# Mutations in a minibinder against an Immunity protein 63 domain-containing protein

The target is an Immunity protein 63 domain-containing protein from Gammaproteobacteria.

Target sequence: MPMKSIEYIQKEVALIGEALCGESKPAYLFSVASSPTHSGAPHIEIAGDEYHFVVTERGSEFERRKTKDVDDILYWLVEGDVGDLARSCELKNRVEAQDSRRLWFQKELELLNAVNRGWAKRKEAEQKQVLNEHPFRDSI

Starting binder: GPTAAEKLTARKQRVAMEIIKQALEESSEEIREEAQEYIDQFEEAMEEENNEGAAKALEETAKTAVKEMTKEELIDLMSKVLRFVPALYI

Predicted complex (target, then binder):
């Protein structure tokens, strides 16, 4: 499959941000960097026939995911920012003595399902794996 | 000795702690002093190869760090830390 450009990926993520947030979108969300930000935010690189999803902090690289599939790189970028939106929603609706993941996991699926049903299913599977290892801990 | 999976867990927890400590640099002296007790517990747990203890100390450090944070700062911290320690909540 032909490689998509960094500009294509940036535009697709920005359009998704507009769809989810409209005029209320924080400027830093859904704004994909193409070079290290050194802030913990991801940036993307294209090397050969692979897309790289890269996280740096203080000039050090902490994570690098590689894929030939543009759907993977788009998913990783979008699900990260959806997580920020979901956690903001959870903070506004926080239920005392309840694991905060209950509300923001639910919100992540709601937001992703509005954009891409396949991505919502992918995230749901990831959430189930997290919960299998780290069950909800209400009253903590 | 520890398995490869246990070593990866420890490495991810170390990264998460570094991110929290960076945020603490902007905190009041009171918060930094309170957090220091949990940071010390984390270091002891890491030295003992006790990932469960390290995870508990990491979580307490994060809970301490967020006491003076705005909602936006809290979300920013969580987005960075949850990439490495997805079970963390505050």
């Amino acid at each position: 499959m032909p490689m998509k450009s960094i500009e294509y990926i940036q535009k697709e993520v920005a359009l998704i941000g507009e769809a989810l947030c409209g005029e209320s979108k924080p400027a830093y969300l859904f704004s994909v960097a193409s070079s290290p930000t050194h802030s913990g935010a991801p940036h993307i690189e294209i090397a050969g026939d692979e897309y790289h999803f890269v996280v740096t902090e203080r000039g050090s690289e902490f994570e690098r995911r590689k894929t030939k599939d543009v759907d993977d790189i788009l998913y990783w970028l979008v699900e990260g920012d959806v997580g920020d939106l979901a956690r903001s929603c959870e903070l506004k609706n926080r239920v005392e003595a309840q694991d905060s993941r209950r509300l923001w996991f639910q919100k992540e699926l709601e937001l992703l399902n509005a954009v891409n049903r396949g991505w919502a299913k992918r995230k749901e599977a990831e959430q189930k794996q997290v919960l299998n290892e780290h069950p909800f801990r209400d009253s903590i | 000795g520890p398995t490869a999976a246990e070593k990866l867990t420890a490495r991810k927890q170390r990264v998460a702690m570094e991110i929290i400590k960076q945020a603490l640099e902007e905190s009041s002296e009171e918060i930094r002093e309170e957090a220091q007790e949990y940071i010390d517990q984390f270091e002891e747990a890491m030295e003992e190869e006790n990932n469960e203890g390290a995870a508990k100390a990491l979580e307490e450090t994060a809970k301490t760090a967020v006491k003076e944070m705005t909602k936006e700062e809290l979300i920013d911290l969580m987005s960075k830390v949850l990439r490495f320690v997805p079970a963390l909540y505050i």

All structures and outcomes here are computed predictions, with no measurements behind them.

## M78E

Q: Binder M78, in helix 4, grazes target R87 and W104. What does glutamate do here?

A: It is expected to reduce affinity. No reliable complex emerges, so contacts cannot explain why.

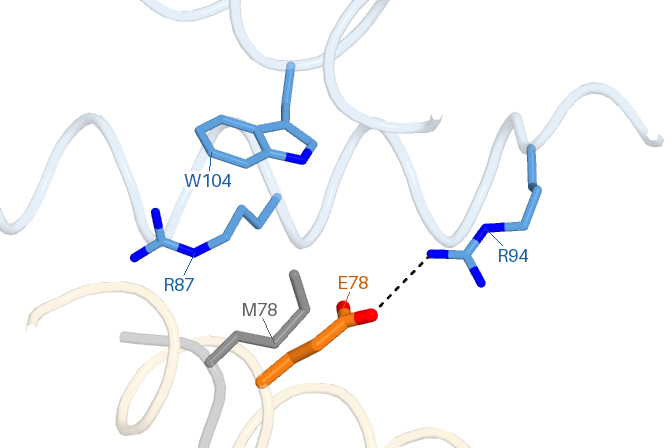
M78E near target R87, R94 and W104, with the old side chain gray, the new one orange and target residues blue. Each close-up shows one of several predicted models, with close polar atoms joined by dashes; some don't hold up in repeat predictions, and the text doesn't count them.

## I75Y

Q: Binder I75, in helix 4, rests against target R87, S88 and L91. How does tyrosine compare?

A: Predicted affinity is about unchanged, and I75 stays. The binder shifts, and tyrosine trades target R87 for a hydrogen bond to target Y28, so gains and losses may cancel.

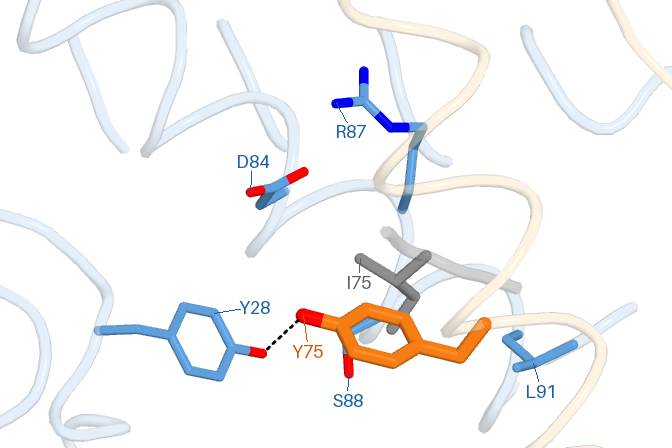
I75Y with target Y28, R87, S88 and L91.

## K80N+A87Q

Q: Binder K80 in helix 4 brushes target S39 and G40, while A87 in the tail loop meets target H134. What if both become amides?

A: The pair is expected to reduce affinity. The binder cannot be placed reliably, leaving the cause open.

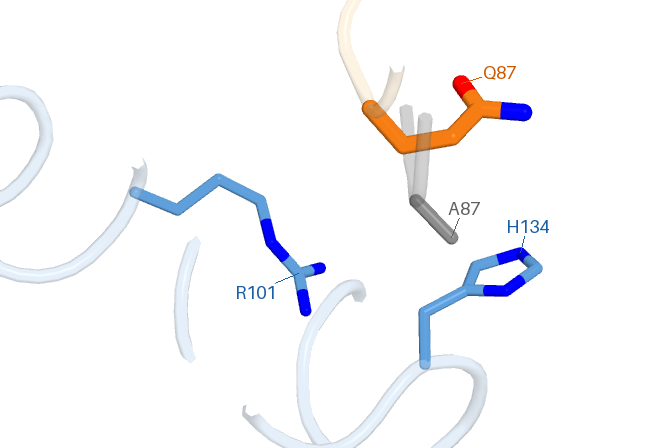
A87Q beside target R101 and H134.

## E59D+K63R

Q: In binder helix 3, E59 forms a salt bridge with target R137, and K63 has no lasting partner. Do these charge-preserving mutations matter?

A: Little change in affinity is expected, and neither is kept. The shorter aspartate still reaches target R137, while arginine remains unengaged.

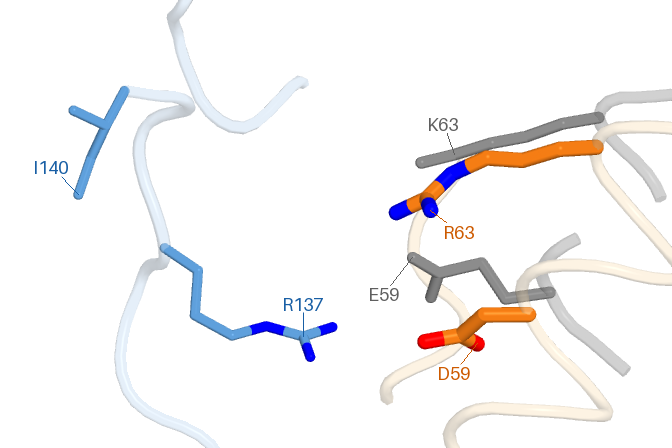
E59D+K63R with target R137 and I140.

## R11K+A55F+S79N

Q: Binder R11 (helix 1) and A55 (helix 3) lack stable contacts, and S79 (helix 4) skims target D84 and R87. How does this variant fare?

A: It is expected to enhance affinity greatly and becomes the best design so far. Binder F55 lies against target H134, N79 packs against target D84 and hydrogen-bonds to R87, and K11 grazes target F62. The added ring and amide plausibly help, though their shares are not separated here.

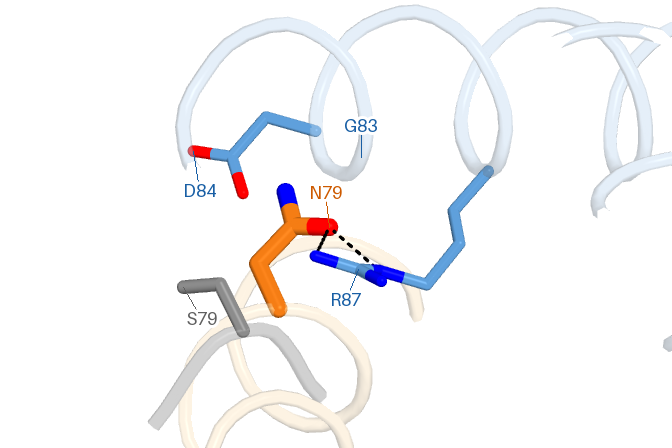
S79N with target G83, D84 and R87.

## L74D+N79D

Q: In binder helix 4, L74 contacts target L91, and N79 contacts target D84 and R87. What do two aspartates do?

A: They are expected to reduce affinity sharply. Binder D74 loses its hydrophobic contact. Binder D79 forms a salt bridge with target R87 but sits near the acidic target D84, which probably repels it.

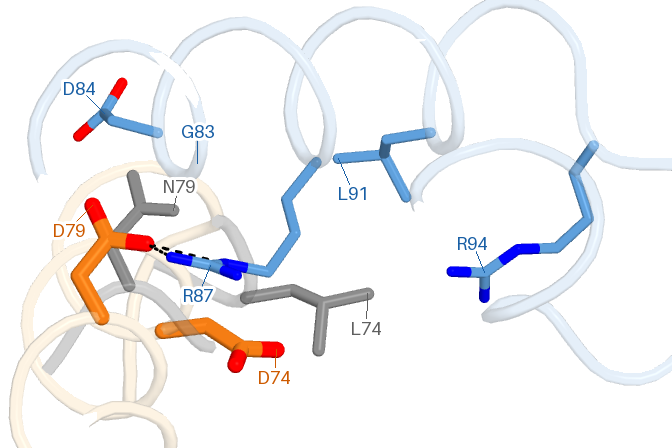
L74D+N79D with target D84, R87 and L91.

## N79Q

Q: Binder N79 touches target D84 and hydrogen-bonds to target R87. What if its side chain grows by one carbon?

A: A large reduction in affinity is predicted. Glutamine still touches target D84 but loses the hydrogen bond, suggesting that the amide's reach matters.

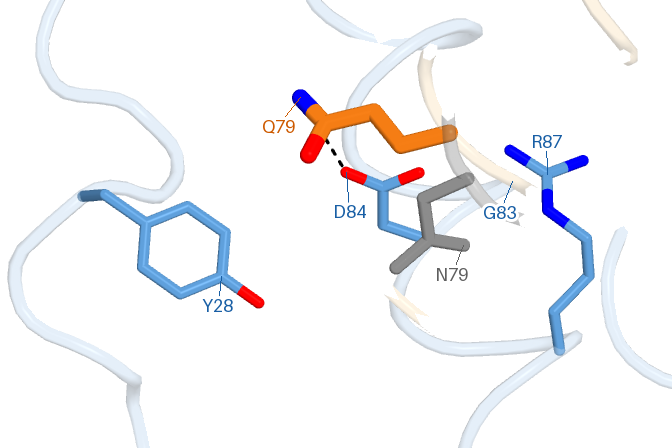
N79Q with target Y28, D84 and R87.

## K11W+F55N

Q: Binder K11 grazes target F62, and binder F55 leans on target H134. What happens when the first gains a ring and the second loses one?

A: This is expected to reduce affinity greatly. Losing the phenylalanine's packing may contribute, but there is no dependable complex to inspect.

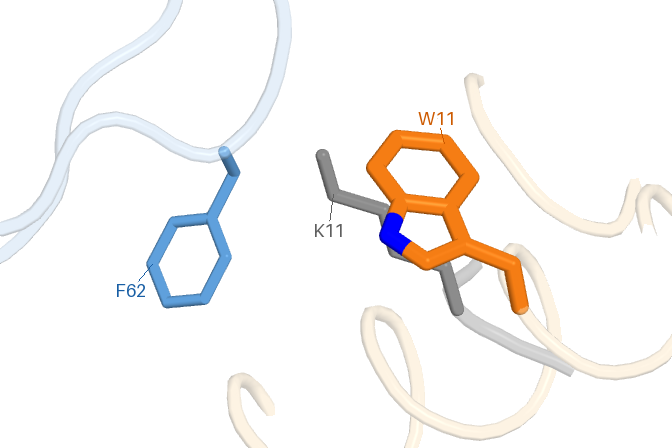
K11W beside target F62.

## K11M+M78V+R83A

Q: Three binder residues make only light contact: K11 with target F62, M78 with target R87, E90 and R94, and R83 around target P42 and D84. What if all become nonpolar or smaller?

A: Predicted affinity falls steeply. No trustworthy binding geometry results, and no single mutation can be blamed.

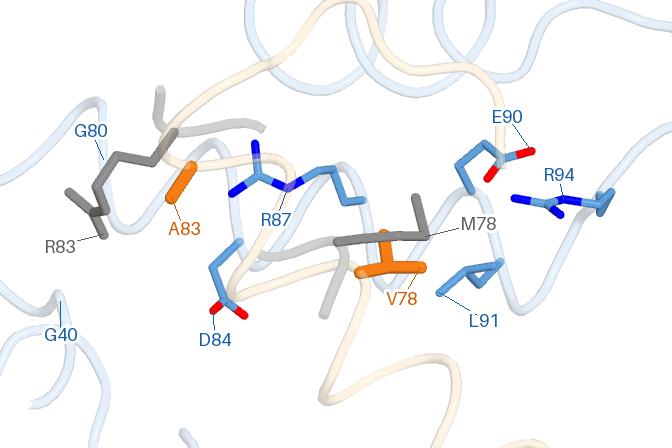
M78V+R83A with target G40, D84, R87, E90 and R94.

## M78W

Q: Binder M78 skims target R87, E90 and R94. How does tryptophan do?

A: It is expected to reduce affinity. Only a faint contact with target R94 remains, so the rigid ring may fit less well than flexible methionine.

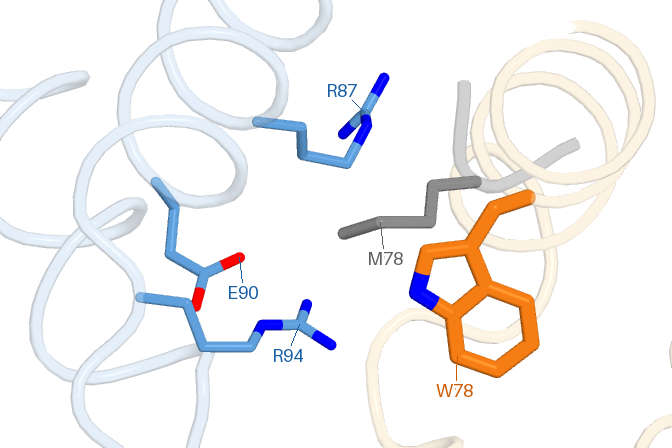
M78W with target R87, E90 and R94.

## L74V+L82H

Q: In binder helix 4, L74 meets target L91, and L82 sits against target R87 and W104. What follows from replacing both leucines?

A: Reduced affinity is expected. Histidine keeps both partners and hydrogen-bonds to target R87, but valine loses its contact. Either shorter reach or added polarity could be responsible.

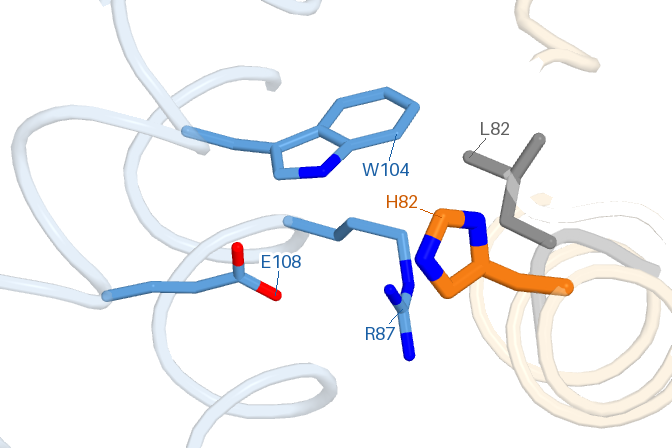
L82H with target R87, W104 and E108.

## I75Q+L82R

Q: Binder I75 contacts target S88 and L91, and binder L82 contacts target R87 and W104. How do polar replacements fare?

A: They are expected to reduce affinity strongly. Glutamine hydrogen-bonds to the backbone of target D84, but binder L74 loses target L91. Arginine keeps leucine's partners, perhaps at the cost of placing positive charge by target R87.

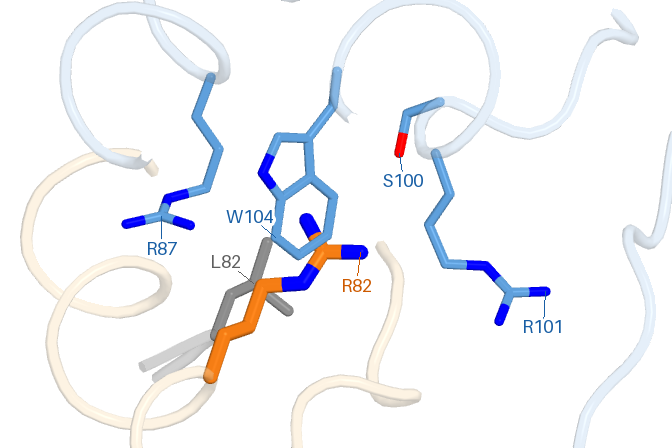
L82R with target R87, R101 and W104.

## K11R+Q22N

Q: In binder helix 1, K11 brushes target F62, and Q22 rests on target R58. What comes of restoring arginine and shortening the amide?

A: The pair is expected to enhance affinity, giving a new best design so far. Binder N22 keeps the packing and adds a hydrogen bond to target E57 and a backbone hydrogen bond with target R58. Binder R11 has no lasting contact, making N22 the likelier, though unproven, contributor.

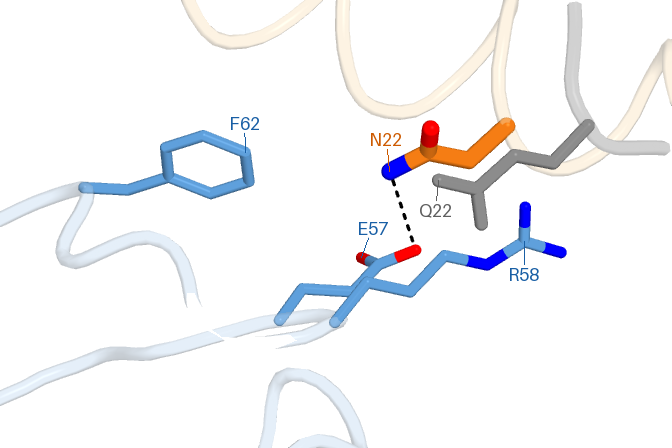
Q22N with target E57, R58 and F62.

## E25A+F84Y

Q: Binder E25 (helix 1) forms a salt bridge with target R58, and F84 (helix 4) contacts target V55 and E63. What do these mutations bring?

A: Affinity is expected to drop substantially. Alanine gives up the salt bridge, and tyrosine leaves target V55. Its new hydrogen bond to target E63 apparently cannot compensate.

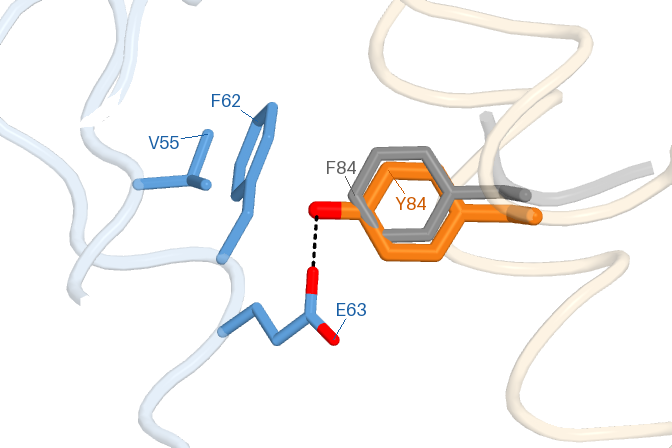
F84Y with target V55, F62 and E63.

## N79W

Q: Binder N79 engages target D84 and R87. What does a large aromatic do there?

A: It is expected to reduce affinity. Tryptophan reaches target A41 and P42 and hydrogen-bonds to target D81, which seems not to repay the lost bond to R87.

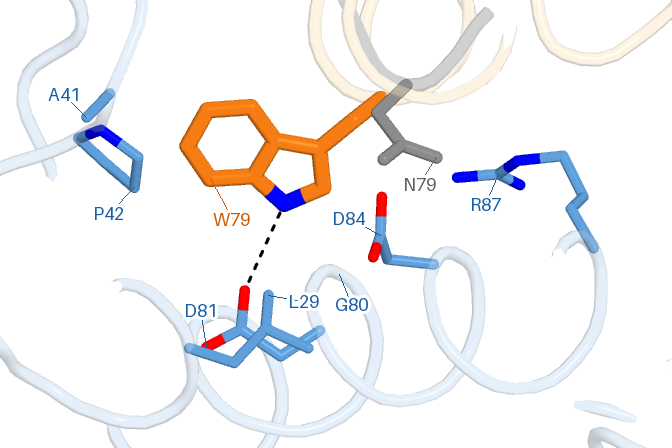
N79W with target A41, P42, D81 and R87.

## N22K+I75Q+R83N

Q: Binder N22 bonds with target E57 and R58, I75 contacts target R87 and S88, and R83 touches target G80. How does changing all three turn out?

A: The prediction is much reduced affinity. Binder Q75 meets target S88 and L91, while N83 makes only glancing contact. Binder K22 loses the hydrogen bonds and may repel target R58, whose salt bridge to binder E25 disappears.

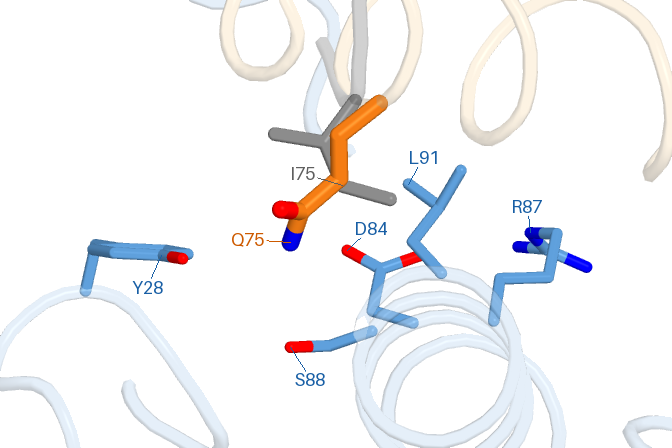
I75Q with target R87, S88 and L91.

## K63Y+N79Y+A87Y

Q: Binder K63 grazes target I140, N79 engages target D84 and R87, and A87 meets target H134 and R137. What do three tyrosines do?

A: Together they are expected to reduce affinity greatly. Binder Y63 finds no partner, Y79 bonds to target D81 instead of R87, and Y87 loses a backbone hydrogen bond with target R137. Binder F55 also leaves target H134, possibly crowded out by Y87.

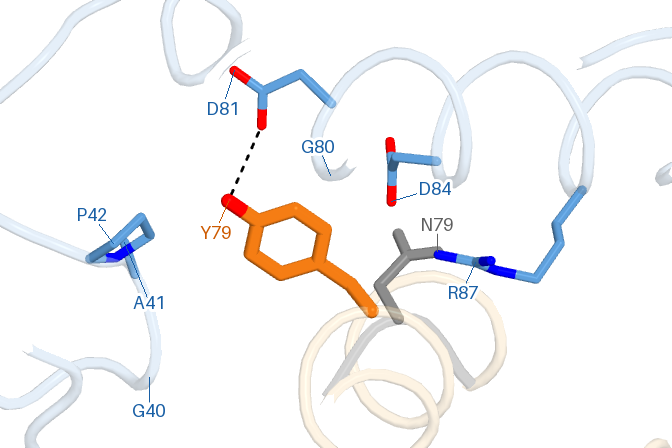
N79Y with target A41, P42, D81, D84 and R87.

## I19Y+L82M

Q: Binder I19 (helix 1) lies against target F62, and L82 against target R87 and W104. What is this variant's effect?

A: A steep loss of affinity is predicted. Methionine keeps leucine's partners, while tyrosine hydrogen-bonds to target E57 and the S39 backbone. The binder shifts and its N22 loses its hydrogen bonds, perhaps displaced by the ring.

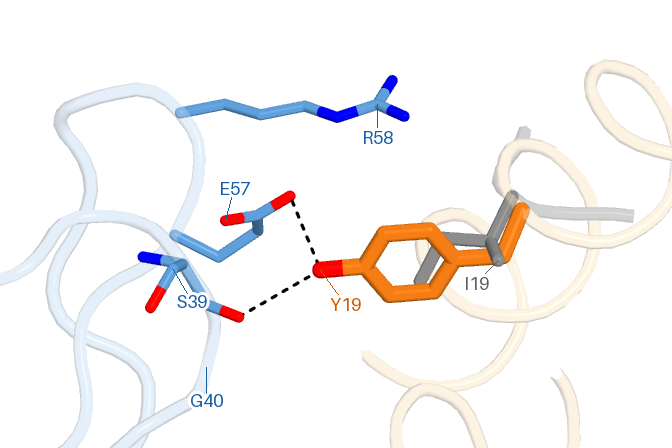
I19Y with target S39, E57 and R58, the old binder overlaid on the new pose.

## Y89M

Q: Binder Y89, in the tail loop, contacts target S100 and I140. How does methionine compare?

A: It is expected to enhance affinity and is kept. Methionine packs against target D99, R137 and I140, probably because a flexible chain follows this surface better than a ring.

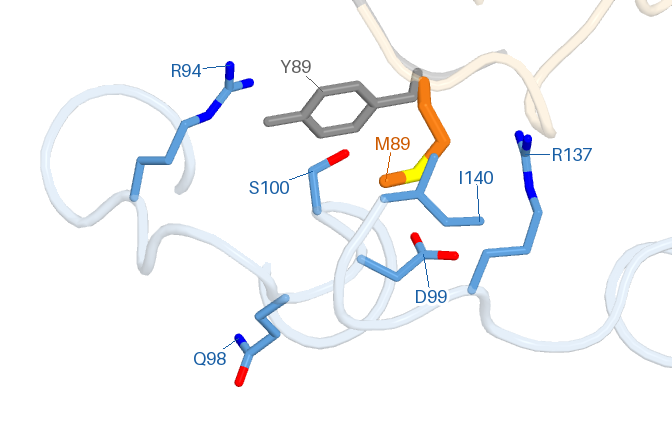
Y89M with target D99, S100, R137 and I140.

## Q22N+A55F+S79N+Y89M

The best design overall carries these four mutations, which together are expected to enhance affinity greatly over the start.

Final binder: GPTAAEKLTARKQRVAMEIIKNALEESSEEIREEAQEYIDQFEEAMEEENNEGAFKALEETAKTAVKEMTKEELIDLMNKVLRFVPALMI

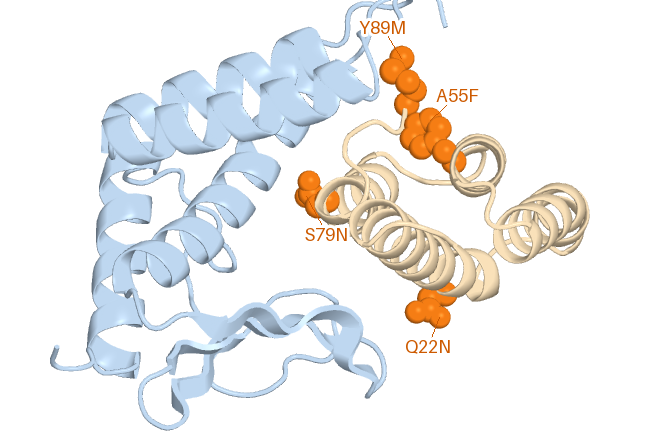
The final complex, with the target pale blue, the binder pale orange and side chains that differ from the start as orange spheres.

## What this target wants

In binder helix 4, the predictions favor aliphatic L74, I75 and L82 against the target patch formed by R87, S88, L91 and W104. They also favor methionine at binder position 78 and asparagine at 79, a short, neutral amide that bonds to target R87 without bringing charge near target D84.

In binder helix 1, they favor hydrophobic V15 and I19 on target F62, a short amide at 22 for target E57, and acidic E25 for target R58. Around target H134 and R137, the preferred binder residues are aromatic F55, an acid of either length at 59, small A87 and flexible M89.

The predictions argue against longer or acidic side chains at binder position 79, and against glutamate or tryptophan at 78. Less certainly, since these mutations come in combinations, they disfavor shortening binder L74 or adding positive charge at 22 or 82. A new hydrogen bond seldom pays in these models when established contacts are lost along with it.